Designing a nanobody against a Streptomyces antibiotic biosynthesis monooxygenase family protein

Target sequence: MPMDSQPVNAPDSSVTFINIFEIAAEHVDAFVTQWEQRAALLSTKPGFLDSQLHRARSSQSRFQLVNVSHWESQEAWEAATADTEFQERTRAAREAPQTPITSSPGLYDVAAEFSA

Starting nanobody, numbered sequentially along the chain: EVQLVESGGGLVQPGGSLRLSCAASGFTSGFFGSSWVRQAPGKGLEWVSYISTSGDNTNYADSVKGRFTISRDNSKNTLYLQMNSLRAEDTASYYCARLTLDGAFEMVWGQGTLVTVSS

In silico complex, binder last:
């Protein structure tokens, strides 16, 4: 190779944020609507790359929603999550009428990559 | 189980200074980026300042630039806000908000400390 390849559209410091949700199927539609409003705010922040919320194809899945988002760096993700308006919207959503939900957020690096 | 405790608030005259501290109690492996946020009487939350995990990057609301300095001591898991040249409009409850390094990645909020700037 003329030089080492870098992943396309990914700086060396980029990170993947994944949040996994346990939520009753009857509450998924409302959650998606509320999530879209919070994601729109995050999408304006420096270092945001993209975000997808994946809905389970089966109502039998333990995890009905999975968010995968990409950021230029951990620092960018930290700054965006510390935003006052984002924090307020997140707190308001959590305090809404009792809907049991468990979230499991994490930051990840790519450990292996394959393509067709 | 991790709790944040702010201290250093009080009554001060315009032009005075205060230093706020935010200390952690309970078990934690540490914190990512951290913020100070304030709420004036009858108003919503207003972001004041941010500091990155390493402390290398800081940012401030325009209303406090040049007067407030955020810092952190990672060996003590403590966040600070030095407030100089205080004005009446700085009167508010001041909260720290910190993202834990634990696998939960939860934002933890303190209970706040009141700063009153009054003649």
């Amino acid at each position: 190779m003329p030089m080492d390849s870098q992943p396309v559209n990914a700086p060396d410091s980029s990170v993947t944020f994944i949040n996994i949700f346990e939520i009753a199927a009857e509450h998924v539609d409302a959650f998606v609507t509320q999530w879209e409003q919070r994601a729109a705010l995050l999408s304006t922040k420096p270092g945001f790359l993209d975000s997808q919320l994946h809905r389970a194809r089966s109502s039998q899945s333990r995890f009905q929603l999975v968010n995968v988002s990409h950021w230029e760096s951990q620092e960018a993700w930290e700054a965006a999550t510390a935003d006052t308006e984002f924090q307020e919207r997140t707190r308001a959503a959590r305090e809404a009428p009792q809907t049991p939900i468990t979230s499991s957020p994490g930051l990840y690096d790519v450990a292996a990559e394959f393509s067709a | 189980e991790v709790q944040l405790v702010e201290s250093g608030g009080g009554l001060v005259q315009p032009g005075g200074s205060l230093r706020l501290s935010c200390a952690a109690s309970g078990f934690t492996s540490g914190f990512f980026g951290s913020s100070w946020v304030r709420q004036a009487p009858g108003k919503g939350l207003e972001w004041v300042s941010y500091i990155s995990t390493s402390g290398d990057n800081t940012n401030y609301a325009d209303s406090v630039k040049g007067r407030f300095t955020i810092s952190r001591d990672n060996s003590k898991n403590t966040l600070y806000l030095q407030m100089n040249s205080l004005r009446a409009e700085d009167t508010a409850s001041y909260y720290c908000a910190r993202l834990t390094l634990d696998g939960a990645f939860e934002m933890v909020w303190g209970q706040g400390t009141l700063v009153t700037v009054s003649s």

All structures and binding outcomes here are computed predictions, untested by experiment.

1. What does Phe32Tyr do in the binder's CDR1? The starting design has no reliable pose from which to read Phe32's contacts. The substitution is a predicted gain, and this variant becomes the template, the design on which further substitutions are made. Tyr32 rests against target Gln74, Trp77 and Leu107. Its hydroxyl-bearing ring may suit this partly polar, partly hydrophobic patch.

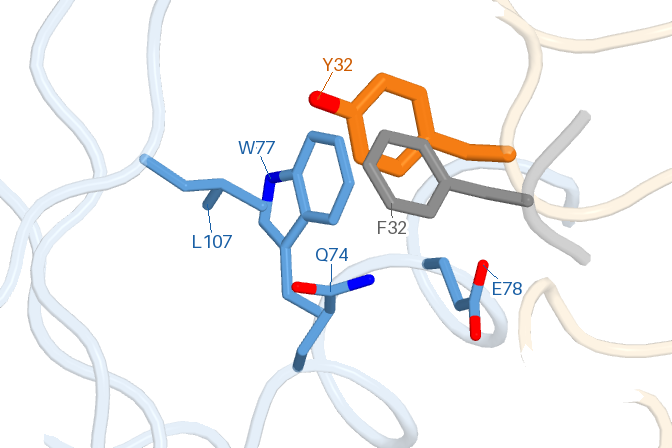
Phe32Tyr, with the old side chain in gray, the new one in orange and target Gln74, Trp77, Glu78 and Leu107 in blue. The close-ups each come from a single predicted structure, whose polar contacts are dashed; a bond that most other predictions lack is treated as absent in the text.

2. How does Tyr32His fare, changing the ring that meets target Gln74, Trp77 and Leu107? It is predicted to impair binding greatly, so Tyr32 stays. No convincing complex forms, perhaps because the smaller imidazole covers the patch poorly.

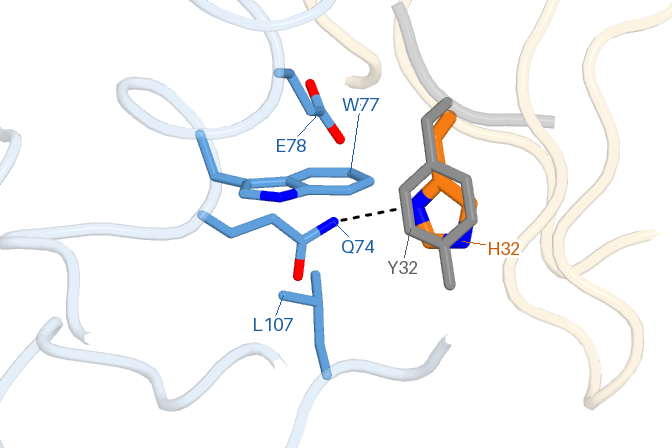
Tyr32His beside target Gln74, Trp77, Glu78 and Leu107.

3. What follows from Leu99His in CDR3, where leucine lies against target Trp77, Glu78 and Thr81? The result is a large predicted loss, and the template is kept. The binder can no longer be placed reliably, suggesting that a flat, polar ring cannot reproduce leucine's packing.

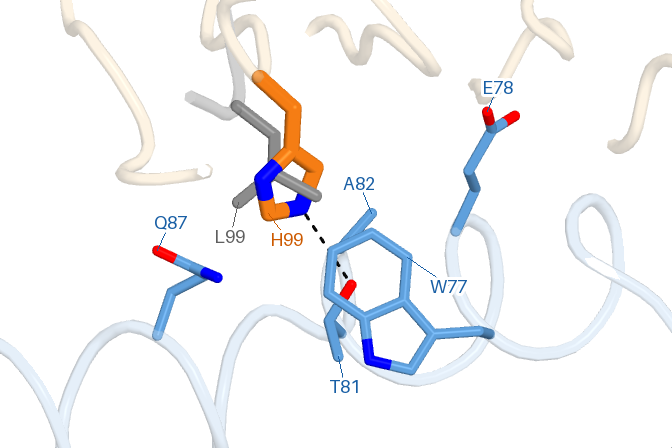
Leu99His with target Trp77, Glu78, Thr81, Ala82 and Gln87.

4. Does Met107Gln matter, at a CDR3 position touching target Gln87? Predicted binding is about the same, and Met107 stays. Glutamine keeps that contact, although binder Leu99 loses touch with target Glu78. A flexible side chain of similar length seems to serve equally well.

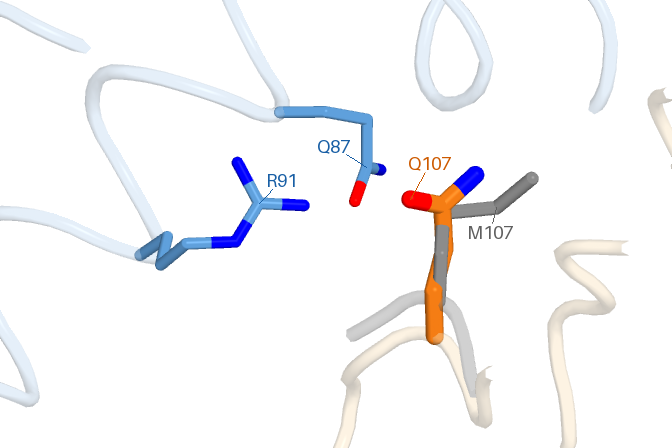
Met107Gln near target Gln87 and Arg91.

5. Binder Ser54 in CDR2 hydrogen-bonds to target Glu75, so what does Ser54Tyr do? It is predicted to impair binding and is set aside. The variant has no dependable pose. Tyrosine also has a hydroxyl, but its ring probably holds it too far out to take over serine's bond.

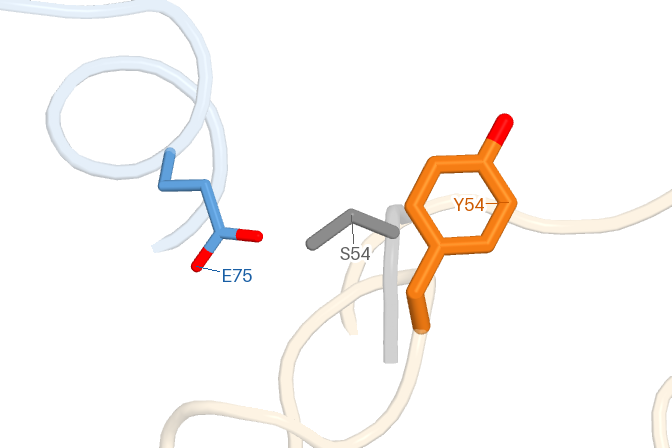
Ser54Tyr next to target Glu75.

6. What about Ser52Thr, at another CDR2 serine hydrogen-bonded to target Glu75? This is a predicted loss, and Ser52 remains. Threonine keeps the bond and adds packing against Glu75. However, target Glu78 loses its hydrogen bond to the binder's Gly33 backbone and its contact with binder Leu99, while binder Leu101 leaves target Gly106. The extra methyl group may nudge neighbouring loops out of place.

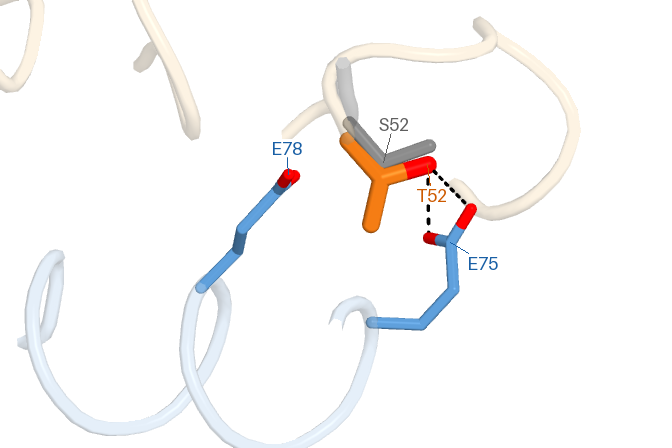
Ser52Thr with target Glu75 and Glu78.

7. How does Leu99Lys affect the spot where leucine meets target Trp77, Glu78 and Thr81? A large predicted loss leaves the template unchanged. No trustworthy pose emerges. Although Glu78 offers an opposite charge, burying lysine's charged tip likely costs more than any pairing returns.

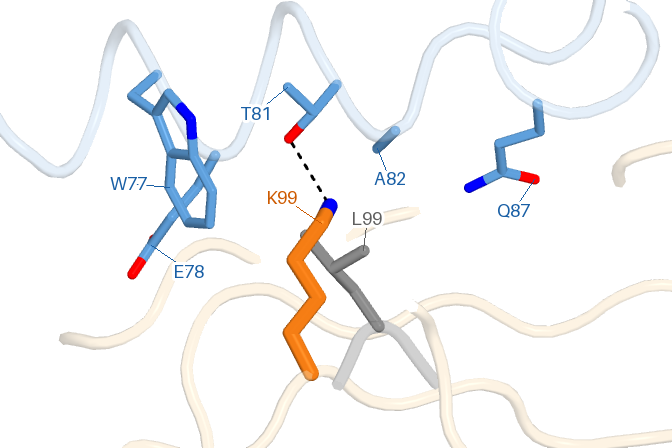
Leu99Lys among target Trp77, Glu78, Thr81, Ala82 and Gln87.

8. And Leu99Thr, which shortens the side chain facing target Trp77, Glu78 and Thr81? It is predicted to impair binding and is not kept. Thr99 makes no lasting contact, and the binder shifts: its Tyr32 reaches target Glu78 and its Val37 and Trp47 reach target Phe86, but its Leu101 leaves target Trp77, Pro105 and Gly106. Leucine's nonpolar bulk appears to help seat CDR3.

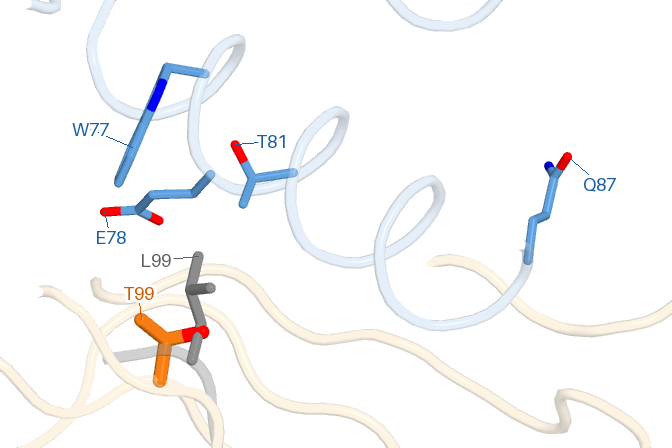
Leu99Thr with target Trp77, Glu78, Thr81 and Gln87.

9. What happens when Ser52His replaces the hydroxyl bonded to target Glu75 with a ring? The predicted loss is large, so serine stays. The binder has no reliable placement. Together with the threonine variant, this suggests that position 52 has little spare room.

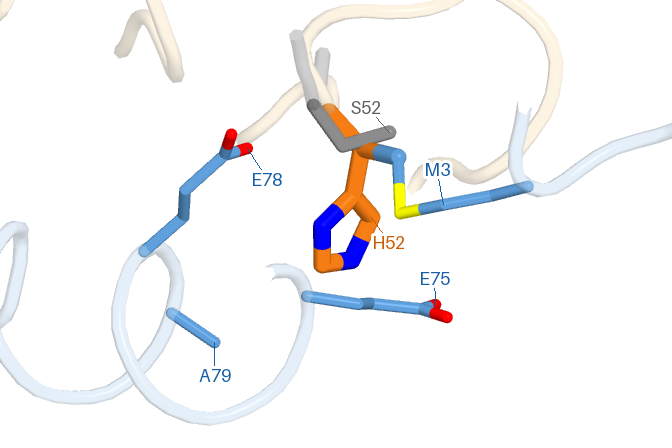
Ser52His near target Met3, Glu75, Glu78 and Ala79.

10. What is the effect of Phe105Leu in CDR3, where the ring contacts target Phe17, Trp77, Thr81 and Phe86? It is predicted to improve binding and joins the template. Leu105 nestles against target Phe17, Thr81 and Pro105 and makes a backbone hydrogen bond to target Gln87. Binder Ala104 and Met107 gain contacts with target Arg94 and Ala82, respectively. A smaller hydrophobic side chain may let the loop settle more comfortably.

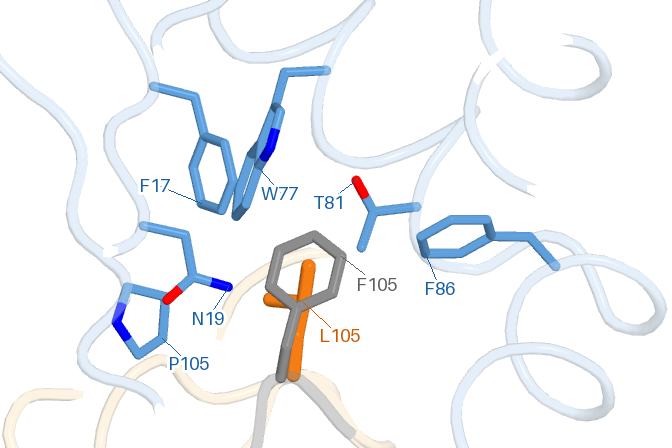
Phe105Leu among target Phe17, Asn19, Trp77, Thr81, Phe86 and Pro105.

11. Does Phe31Ile make a difference, at a CDR1 residue with no persistent target contact? It brings a large predicted loss, and Phe31 is retained. Isoleucine makes no stable contact either, but binder Leu99, Leu101 and Ala104 part from target Glu78, Gly106 and Arg94, respectively. Direct contacts do not explain this, though the phenylalanine may support the shape of the loops.

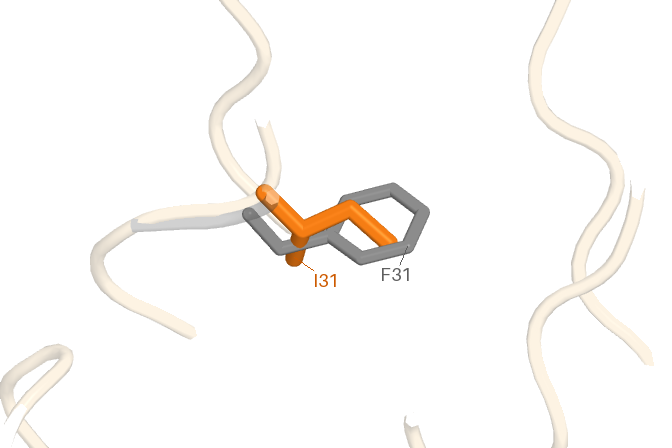
Phe31Ile, with no target residue close enough to be drawn.

12. How does Leu99Asn compare, placing a similarly sized amide where leucine touches target Trp77, Glu78 and Thr81? It is predicted to impair binding severely, and leucine stays. The complex has no convincing pose. Histidine, lysine, threonine and asparagine are all more polar than leucine, which points to a need for hydrophobic packing here.

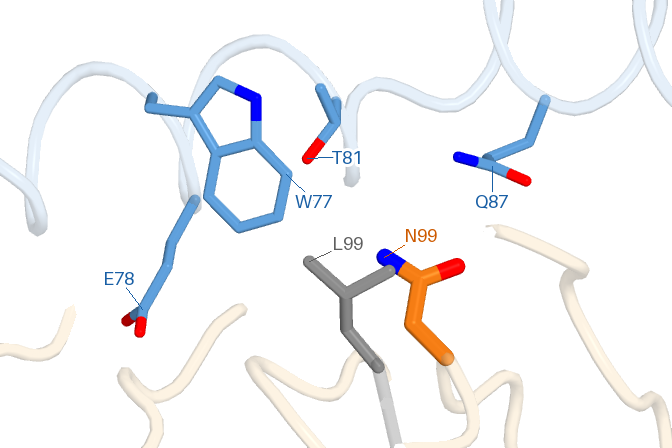
Leu99Asn beside target Trp77, Glu78, Thr81 and Gln87.

13. What comes of Glu106Arg, reversing the charge of a CDR3 residue that packs against target Arg94 and forms a salt bridge with it? The variant shows a predicted gain and becomes the template. Arg106 only grazes target Glu85. Binder Ala104 loses target Arg94, and binder Met107 loses its packing and backbone hydrogen bond with target Gln87. In exchange, framework Val37 and Leu45 meet target Phe86, and Leu45 also reaches target Thr90. The benefit may come from this framework packing more than from arginine's own contact.

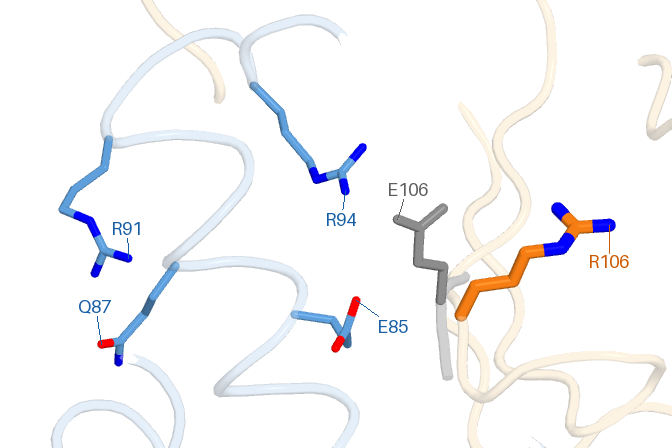
Glu106Arg with target Glu85, Gln87, Arg91 and Arg94.

14. With binder Leu105 now against target Phe17, Trp77, Thr81 and Pro105, what does Leu105Met change? Predicted binding holds roughly level, so the template keeps leucine. Methionine preserves these contacts except for Trp77, suggesting that the site accepts either nonaromatic, hydrophobic side chain.

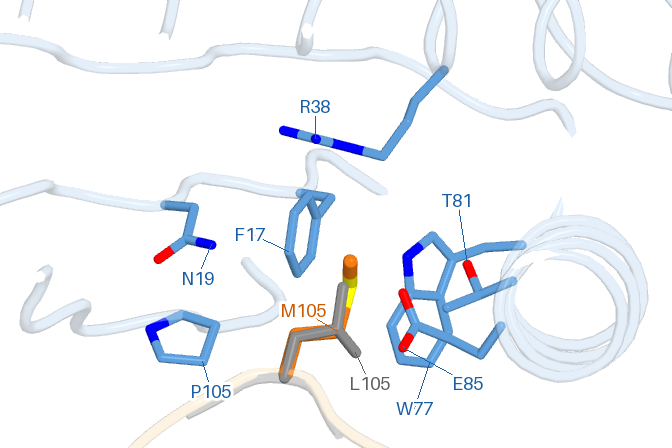
Leu105Met among target Phe17, Asn19, Arg38, Trp77, Thr81, Glu85 and Pro105.

15. How does Leu101Ile fare in CDR3, where leucine covers target Trp77, Pro105, Gly106 and Leu107? There is essentially no predicted change, and Leu101 remains. Isoleucine touches only Trp77 and Pro105, which may be the contacts that matter most at this position.

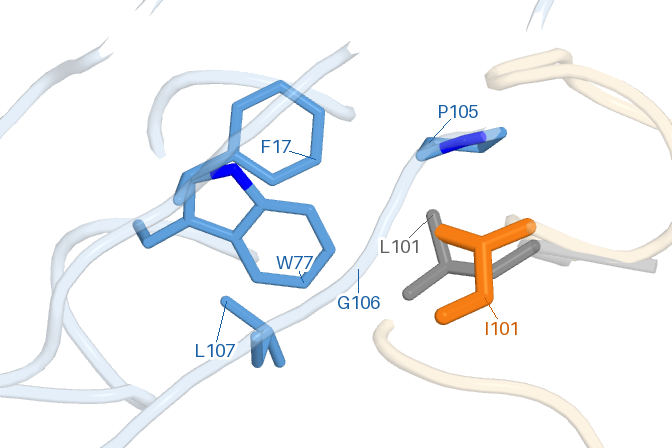
Leu101Ile near target Phe17, Trp77, Pro105, Gly106 and Leu107.

16. What does Met107Tyr do, now that methionine leans on target Ala82 and Glu85? It gives a predicted loss and is not adopted. Tyrosine keeps both contacts and adds a hydrogen bond to the backbone of target Ala82, so the contacts alone do not account for the result. Since glutamine was tolerated in an earlier template, a bulky, rigid ring may fit less easily than a flexible chain.

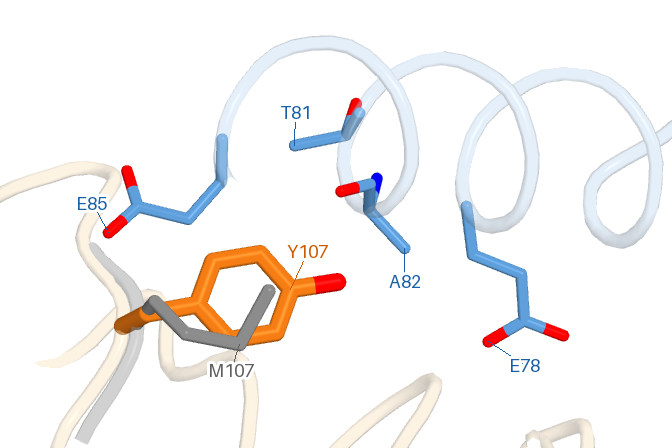
Met107Tyr with target Glu78, Thr81, Ala82 and Glu85.

The best design is variant 13, which carries Phe32Tyr/Phe105Leu/Glu106Arg. It shows a large predicted gain over the start and has a confidently modelled interface.

Final sequence: EVQLVESGGGLVQPGGSLRLSCAASGFTSGFYGSSWVRQAPGKGLEWVSYISTSGDNTNYADSVKGRFTISRDNSKNTLYLQMNSLRAEDTASYYCARLTLDGALRMVWGQGTLVTVSS

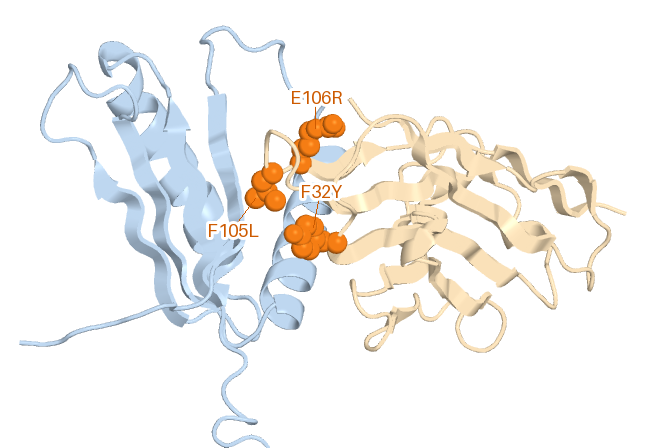
The whole final complex, with the target in pale blue, the binder in pale orange and the side chains of Phe32Tyr/Phe105Leu/Glu106Arg as orange spheres.

The predictions favor a binder that surrounds target Trp77 with tyrosine at 32 and leucines at 99, 101 and 105, extending onto target Phe17, Pro105 and Leu107. Isoleucine is tolerated at 101 and methionine at 105, whereas no tested replacement matches Leu99.

Beside this hydrophobic cluster, they favor small polar groups. Binder Ser52, Ser54 and Asn57 hydrogen-bond to target Glu75, while binder Thr53 and the Gly33 backbone bond to target Glu78. Arginine is preferred to glutamate at binder position 106, in a pose where framework Val37, Leu45 and Trp47 cover target Phe86.

The predictions argue against polar or charged residues at binder position 99, histidine at 32, larger side chains at 52 and 54, and tyrosine in place of the flexible Met107. They also favor keeping binder Phe31 over isoleucine, even though it makes no lasting contact with the target.